# A helical minibinder against an MmcQ/YjbR family protein

The starting design was a helical minibinder of 94 residues, modelled against the strands and loops of an MmcQ/YjbR family DNA-binding protein from Streptosporangiaceae.

Target sequence: MNEDEFTRHALSLPEVEQTTAYGPWGFALKVRGKSFAFIAMDGDVAHVKATREEQAAWAAEDPAAFEPSYSAGRFGWVLVRLPRADSGDVRELLTEAWRLTAPKRLLPKLSDADL

Starting design: EEEEEIKELMRELLDRLADEIEELGGDDDAIDMLITLEMVFYGLERDEEDRFSAEAVREFIEYFKRYSPRFIDEDLIALLEEALDRVIEEIERR

A model of the two together, with the target as the first chain:
Amino acid sequence: MNEDEFTRHALSLPEVEQTTAYGPWGFALKVRGKSFAFIAMDGDVAHVKATREEQAAWAAEDPAAFEPSYSAGRFGWVLVRLPRADSGDVRELLTEAWRLTAPKRLLPKLSDADL
Amino acid sequence: EEEEEIKELMRELLDRLADEIEELGGDDDAIDMLITLEMVFYGLERDEEDRFSAEAVREFIEYFKRYSPRFIDEDLIALLEEALDRVIEEIERR
């Protein structure tokens, strides 16, 4: 997966916005003001919110693509090496991050096509 | 050499910040700040051998000072600023 595919999928989810608040370092992807993913500017690395249980499962399944974020990993965040990651896996991870973060009212807006 | 000292100081700041955030219950805004700082650090590690960025390190320091929610480790920040000054002087000497 690449940066454009990552961003395009995240922005396809209900009420997602991209911000550039952090200078040249990257972008945050937010729903209703809360971040569920970050992507490095010109980088091939992203950070995606997950539960500790999901984080461990992803890292075990494909350790070349997924690992706990260096510092934020203790809070369940997953570092994704986008060039090494299967696009379907990353779409699933992003959708679940959105589900963990979005207000409950928005969950019905998530369609099977977004999955 | 000096670049490696800077990276080690940045790692230490990230570790301490993560410890503080965890003790305080994992505030979402603080985690956002932590991840942003982690992205700066990761970028420096990937490309540091040929393209050290004094600007990125300076922005790391300014971001940390501005958005550290409860605690500024003034001693670590001072060490990082001093190390960065030495790197800038070395570059200008070339």

The binder's first helix ran along the target loop carrying Y70, R74 and F75. Its second helix crossed target strand residues F38, H47 and W77 and reached two further loops, one bearing Y22 and W25, the other D44. All structures and binding outcomes here were computed, not measured.

Each step altered the parent sequence, the best design up to that point, and changes were carried forward only if they improved the prediction.

## The flanking loops

Step 1 made A56->G + Y63->E in the third helix, where A56 grazed target W25 and Y63 rested on target Y22. The predicted effect on binding was neutral. The glutamate scarcely reached target Y22, suggesting that this aromatic contact was dispensable.

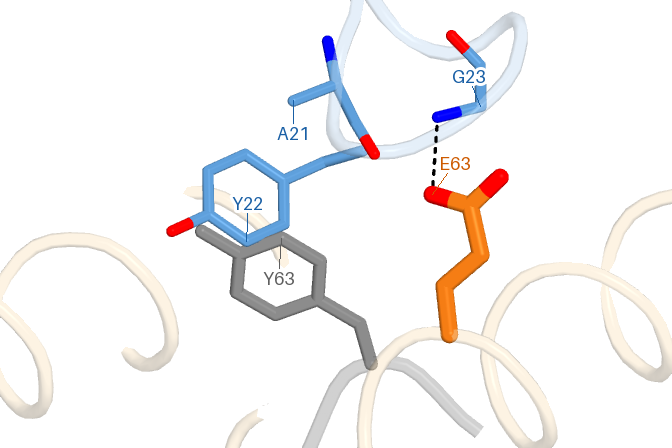
Y63->E near target A21, Y22 and G23, with the old binder overlaid on the new pose, the old side chain gray, the new one orange and target residues blue. Only one of the repeated predictions is pictured each time, with dashes for its possible hydrogen bonds; only those that persist from model to model count as bonds in the text.

Step 2 made Y42->H + G43->I in the second helix. Y42 lay against target V45, while G43 had no stable partner. The variant was predicted to bind better and became the parent sequence. H42 hydrogen-bonded to target D42 and touched D44 and V45, and I43 met target M41 and D42. A hydrogen-bond donor beside this acidic loop and the added packing may both have helped.

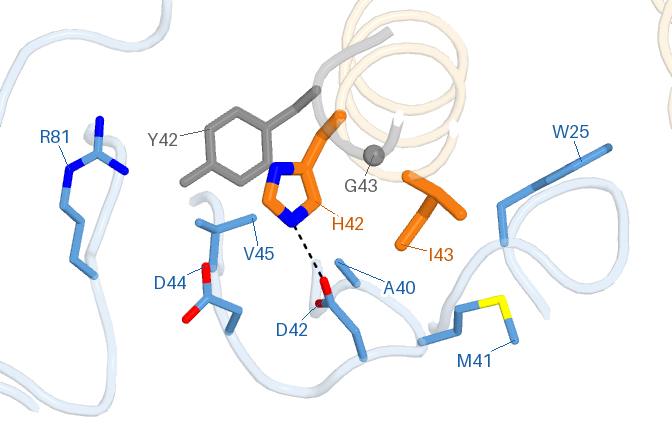
Y42->H + G43->I beside target M41, D42, D44 and V45.

## The central strands and their aromatic borders

Step 3 made E38->N + I43->K + Y63->F. E38, in the second helix, hydrogen-bonded to the backbone of target Y70 and S71; I43 touched target M41 and D42, and Y63 target Y22. With these changes, the binder appeared in the prediction to underperform the parent sequence. F63 kept its contact, but the shorter N38 lost the bonds to target S71 and K43 made only glancing contacts. Either loss could explain the result.

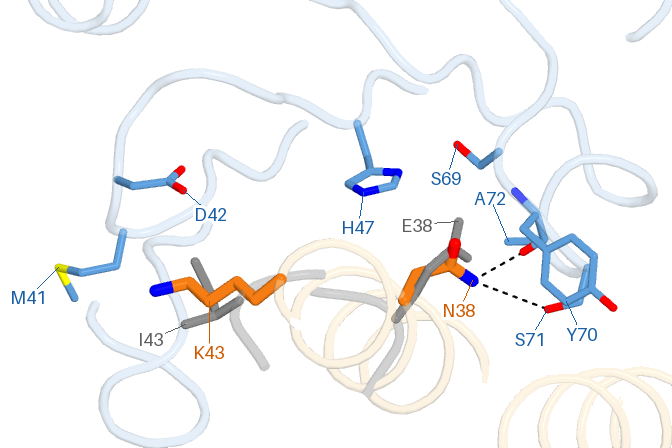
E38->N + I43->K with target M41, D42, H47, Y70 and S71.

Step 4 made R11->M + A18->W + E22->K along the first helix. R11 touched target Y70, A18 met target S71 and R74, and E22 formed a salt bridge with that arginine. What the changes did to predicted binding was weaken it. M11 and W18 still packed against the loop, but target R74 lost its bridges to binder positions 19 and 22, plausibly through charge reversal or crowding by the tryptophan.

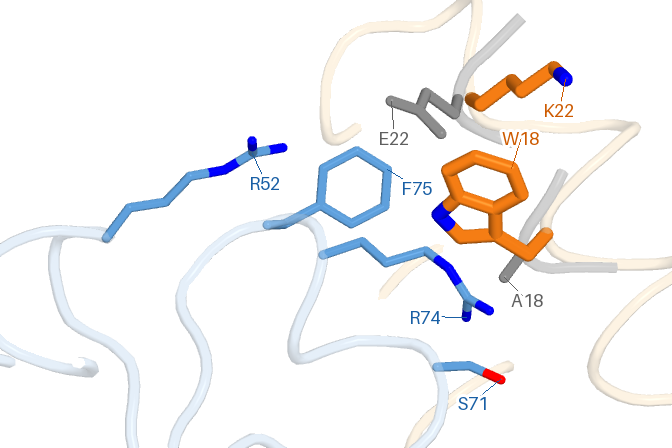
A18->W + E22->K near target S71, R74 and F75.

Step 5 made A18->V + I35->L + E38->L. A18 and E38 engaged the loop around target S71, and I35 sat among target F38, H47, A72 and W77. The computed effect on binding was negative. V18 and L35 kept their predecessors' partners, but a leucine side chain at 38 could form no hydrogen bonds, which was the likeliest cost.

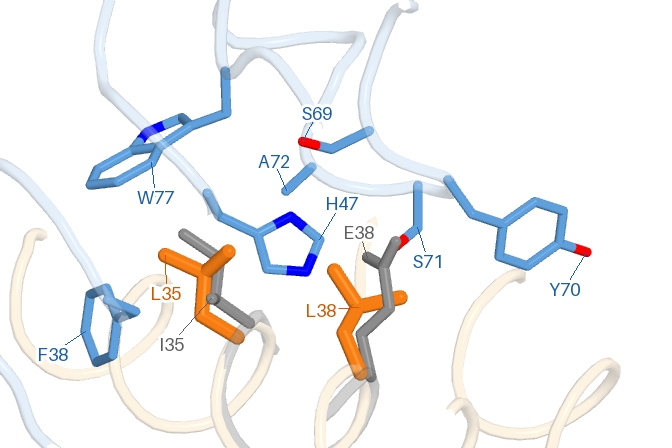
E38->L + I35->L among target F38, H47, Y70, S71 and W77.

Step 6 made R11->Y + V40->W, at positions resting on target Y70 and W25 respectively. The variant showed no predicted gain or loss. Each new ring met the same partner as before, so extra aromatic surface seemed to offer little here.

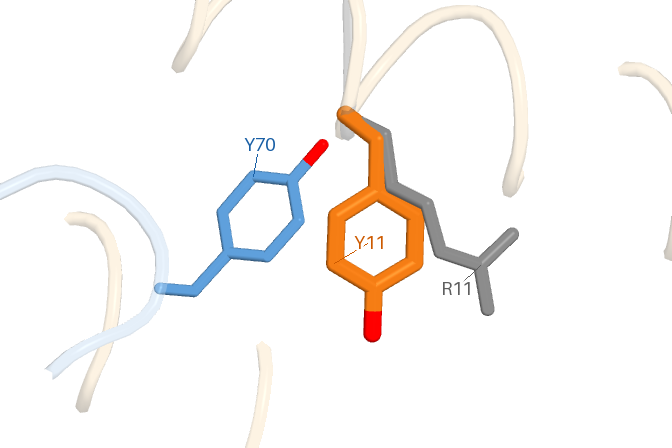
R11->Y beside target Y70.

Step 7 made G26->P + I35->S + F52->N. I35 faced the central strands, while in the binder's loops G26 brushed target F75 and F52 lay on target W25. So altered, the modelled binder fell far short of the parent sequence. P26 packed against target F75, but S35 lost target H47 and A72, and N52 left target W25. Replacing two hydrophobic side chains with small polar ones probably left too little surface buried.

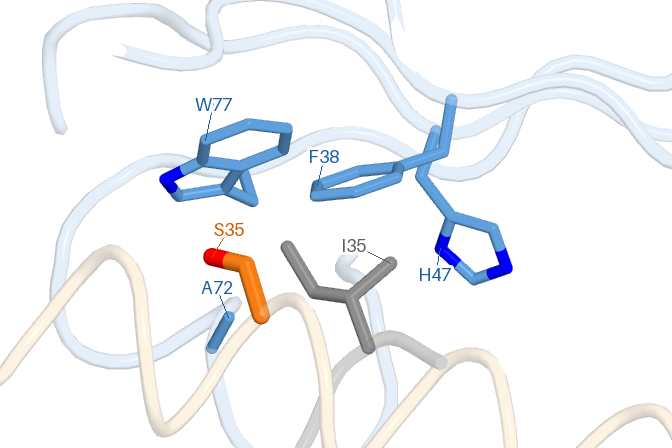
I35->S among target F38, H47, A72 and W77.

Step 8 made D15->Q + L34->W. D15, in the first helix, hydrogen-bonded to target Y70, and L34, in the second, fitted against target S71 and A72. The pair greatly weakened predicted binding. Q15 touched the tyrosine without bonding to it, and W34 lost target A72. The tryptophan may have been too bulky for this loop, though it was never tested alone.

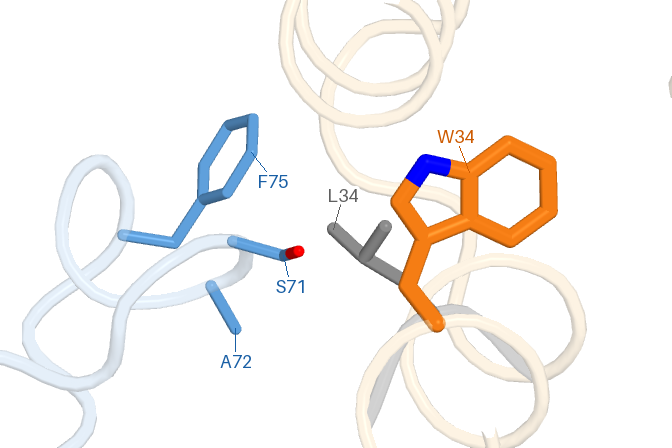
L34->W beside target S71, A72 and F75.

Step 9 made T36->F + V40->F in the second helix, where T36 touched target A21 and Y22, and V40 target W25. The effect on modelled binding was neutral. F36 spread across target Y22, W25, F27 and F38, and F40 stayed on the tryptophan. The contacts do not explain why this broader packing brought no benefit.

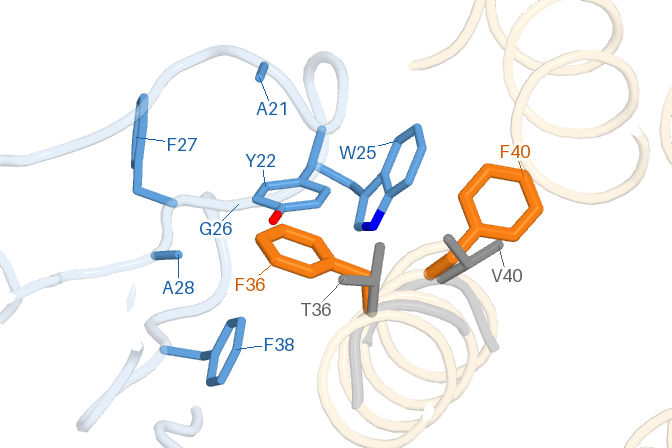
T36->F + V40->F with target Y22, W25, F27 and F38.

Step 10 made D15->L + V40->L + R51->M. D15 bonded to target Y70, V40 touched target W25, and the binder's loop residue R51 had no lasting contact. This variant was predicted to bind better and was kept. L15 lay against target Y70 and S71, L40 against target W25, and M51 against target M41 and D42. Added nonpolar packing apparently outweighed the lost hydrogen bond, although no single change can be credited.

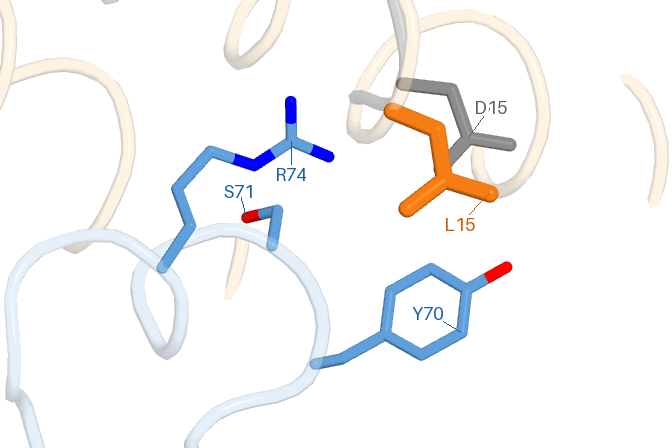
D15->L near target Y70, S71 and R74.

## Along the second helix

Step 11 made E22->T + L40->N + I43->Y. E22 paired with target R74, L40 covered target W25, and I43 met target M41 and D42. With these in place, the binder was expected to underperform the parent sequence. N40 and Y43 formed hydrogen bonds to target W25 and D42 respectively, but these seemingly did not repay the salt bridge lost at T22 or the removal of two aliphatic side chains.

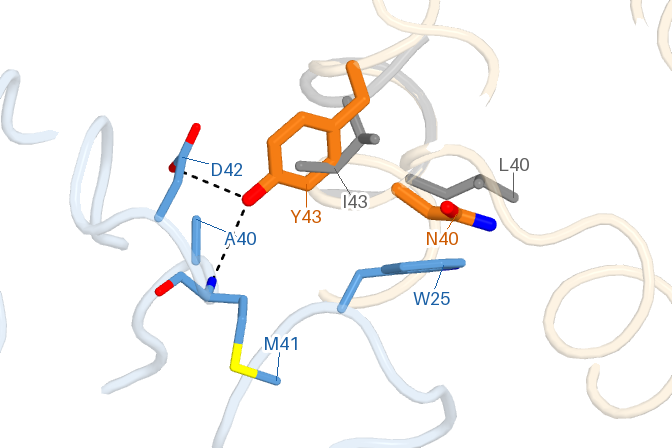
I43->Y + L40->N with target W25, A40, M41 and D42.

Step 12 made L40->K + A56->L, at positions then packed against target W25 and P24 respectively. Together they weakened computed binding. K40 still touched the tryptophan, L56 had no stable partner, and the backbone of binder T36 lost a hydrogen bond to target W25. Either the charge or the extra bulk may have unsettled this loop.

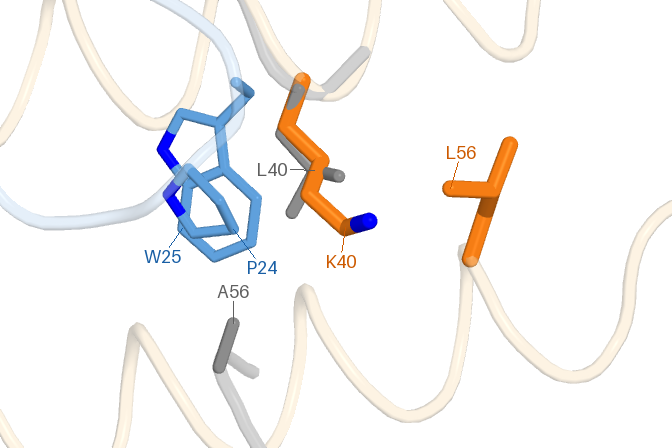
L40->K + A56->L near target P24 and W25.

Step 13 made E38->R + L40->M. E38 by now bonded to the backbone of target Y70, S71 and A72, and L40 rested on target W25. The predicted effect was negative. M40 preserved its contact, whereas R38 merely leaned on target Y70. Backbone amides suit a carboxylate acceptor, a role that arginine presumably could not fill.

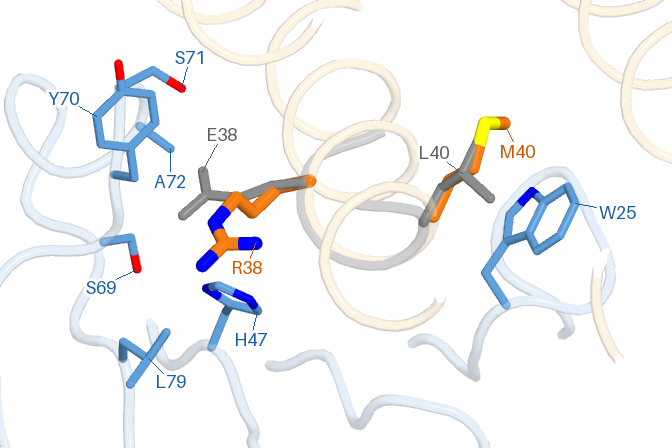
E38->R + L40->M with target W25, H47, Y70, S71 and A72.

Step 14 made L14->K + D32->N. L14, in the first helix, lay on target Y70, and D32 hydrogen-bonded to target S35. The variant was predicted to bind far worse and was dropped. K14 still met the tyrosine, and N32 kept its packing against target Y22 and F38 but lost the bond. That loss, or a charge in a formerly nonpolar site, could have been responsible.

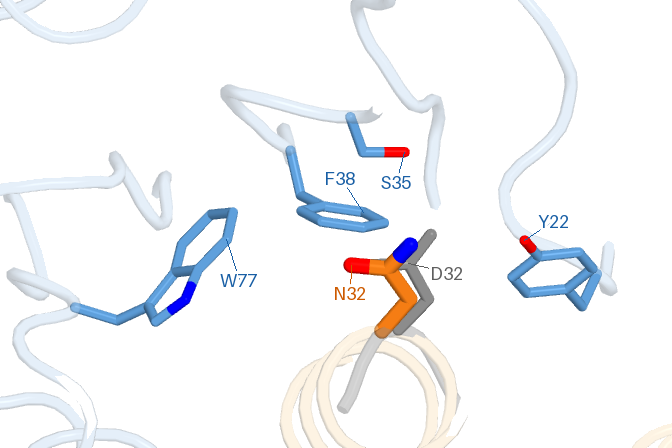
D32->N among target Y22, S35, F38 and W77.

Step 15 made L14->W + T36->F + E38->F. L14 touched target Y70, T36 lay along target A21, Y22 and W25, and E38 held the backbone around target S71. Carrying these rings, the modelled binder trailed the parent sequence by a wide margin. All three contacted the target, but the hydrogen bonds from position 38 vanished. Since phenylalanine at 36 had been tolerated earlier, suspicion falls on the missing glutamate and perhaps the bulk at 14.

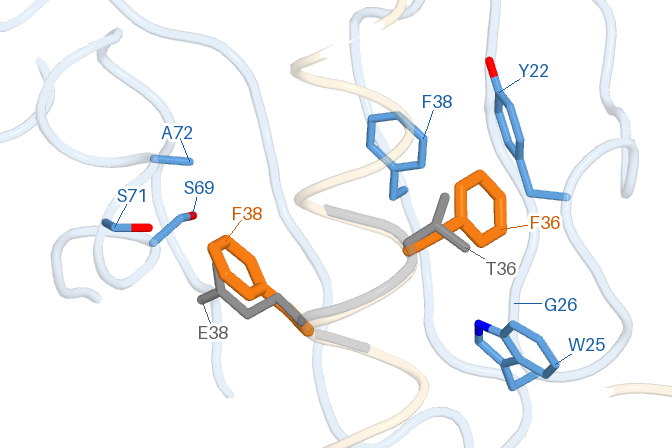
E38->F + T36->F near target Y22, W25, S69, S71 and A72.

## The target's Y22 loop and the periphery

Step 16 made D29->E + A56->G. D29, early in the second helix, only grazed target Y22, and A56 rested on target P24. The pair strengthened predicted binding and entered the parent sequence. E29 hydrogen-bonded to target Y22, G56 lightly touched target P24 and W25, and binder T36 gained a bond to the backbone of target Y22. Glutamate's longer reach is a plausible cause, as G56 had brought no gain in step 1, but neither change was isolated.

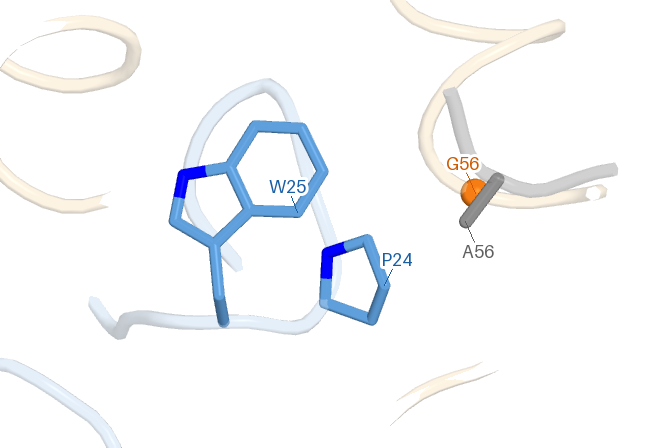
A56->G beside target P24 and W25.

Step 17 made T36->S + Y67->R + D73->S. T36 bonded to target Y22 and W25, while Y67 in the third helix and D73 in the following loop lacked stable target contacts. The computed effect was neutral. S36 bonded to target W25 and the A21 backbone, suggesting that its hydroxyl served much as threonine's had, and the other two stayed unengaged.

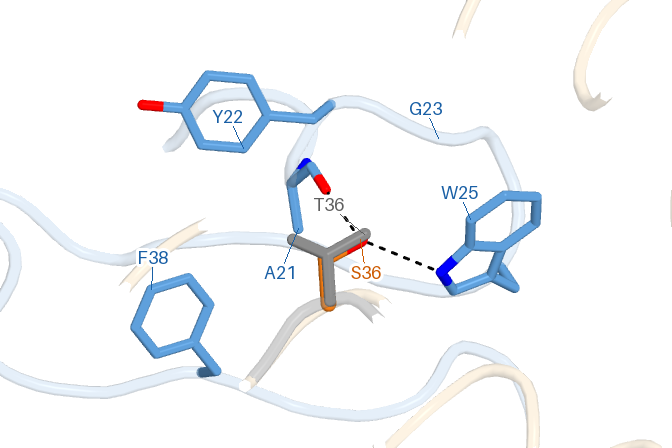
T36->S with target A21, Y22, G23 and W25.

Step 18 made Y67->R + E74->Q, in the third and fourth helices, where neither residue consistently touched the target. The variant was predicted to bind worse and was discarded. The replacements found no partners either, so direct contacts do not explain the decline. Losses elsewhere, including the bond from binder T36 to target Y22, may reflect an indirect effect.

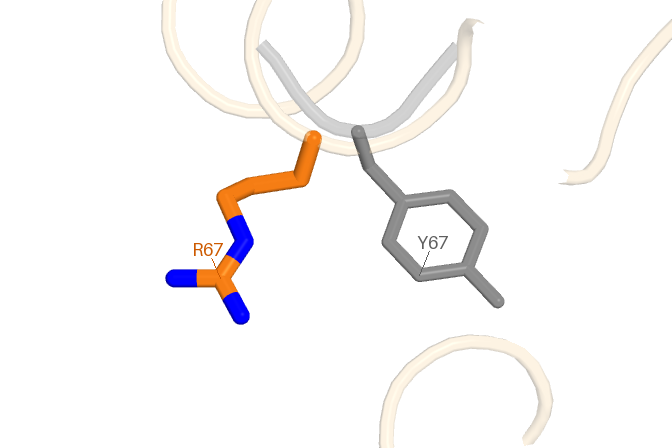
Y67->R, with no target residue near enough to be drawn.

Step 19 made M33->L + T36->S + D73->S. M33 and T36 both touched target Y22, and D73 lay outside the interface. With these changes, the binder was predicted to match the parent sequence. L33 kept the tyrosine contact and S36 again bonded to target A21 and W25, so both appeared to be conservative exchanges.

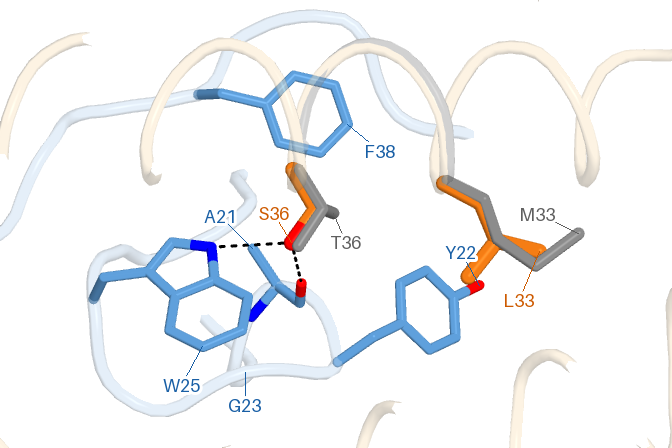
T36->S + M33->L near target A21, Y22 and W25.

## The interface as a whole

The best design emerged from step 16 and carried D15->L + D29->E + V40->L + Y42->H + G43->I + R51->M + A56->G. It was predicted to bind far better than the starting design, and its interface was modelled with confidence.

Final sequence: EEEEEIKELMRELLLRLADEIEELGGDDEAIDMLITLEMLFHILERDEEDMFSAEGVREFIEYFKRYSPRFIDEDLIALLEEALDRVIEEIERR

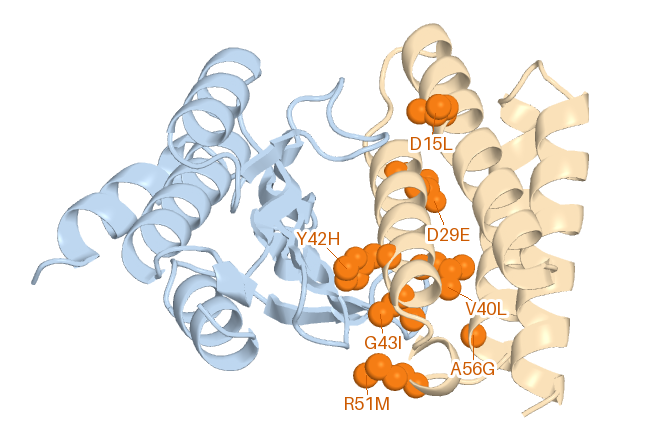
The whole final complex, with the target pale blue, the binder pale orange and side chains that differ from the start as orange spheres.

Because changes always came in groups, the preferences of single positions remain inferences. The predictions favored a hydrophobic centre, with binder I35 and M39 on the target's strands, flanked by well-placed acids. Glutamate at 38, bonding to the backbone of target Y70, S71 and A72, had the strongest support, since every variant lacking it fared worse. Binder E22 paired with target R74, D32 with target S35, and E29 with target Y22.

Around that centre, the predictions favored leucines at binder positions 14, 15 and 34 against the target's Y70 loop, and L40 and F52 over target W25. Binder H42, I43 and M51 supplied hydrogen bonding and packing at the loop around target D42, while position 36 accepted several side chains. The changes to avoid were those found in designs with weaker predicted binding: loss of the acids at 22, 32 or 38, small polar residues at 35 or 52, asparagine at 40, lysine at 14, 40 or 43, and extra bulk from tryptophan at 14, 18 or 34 or leucine at 56.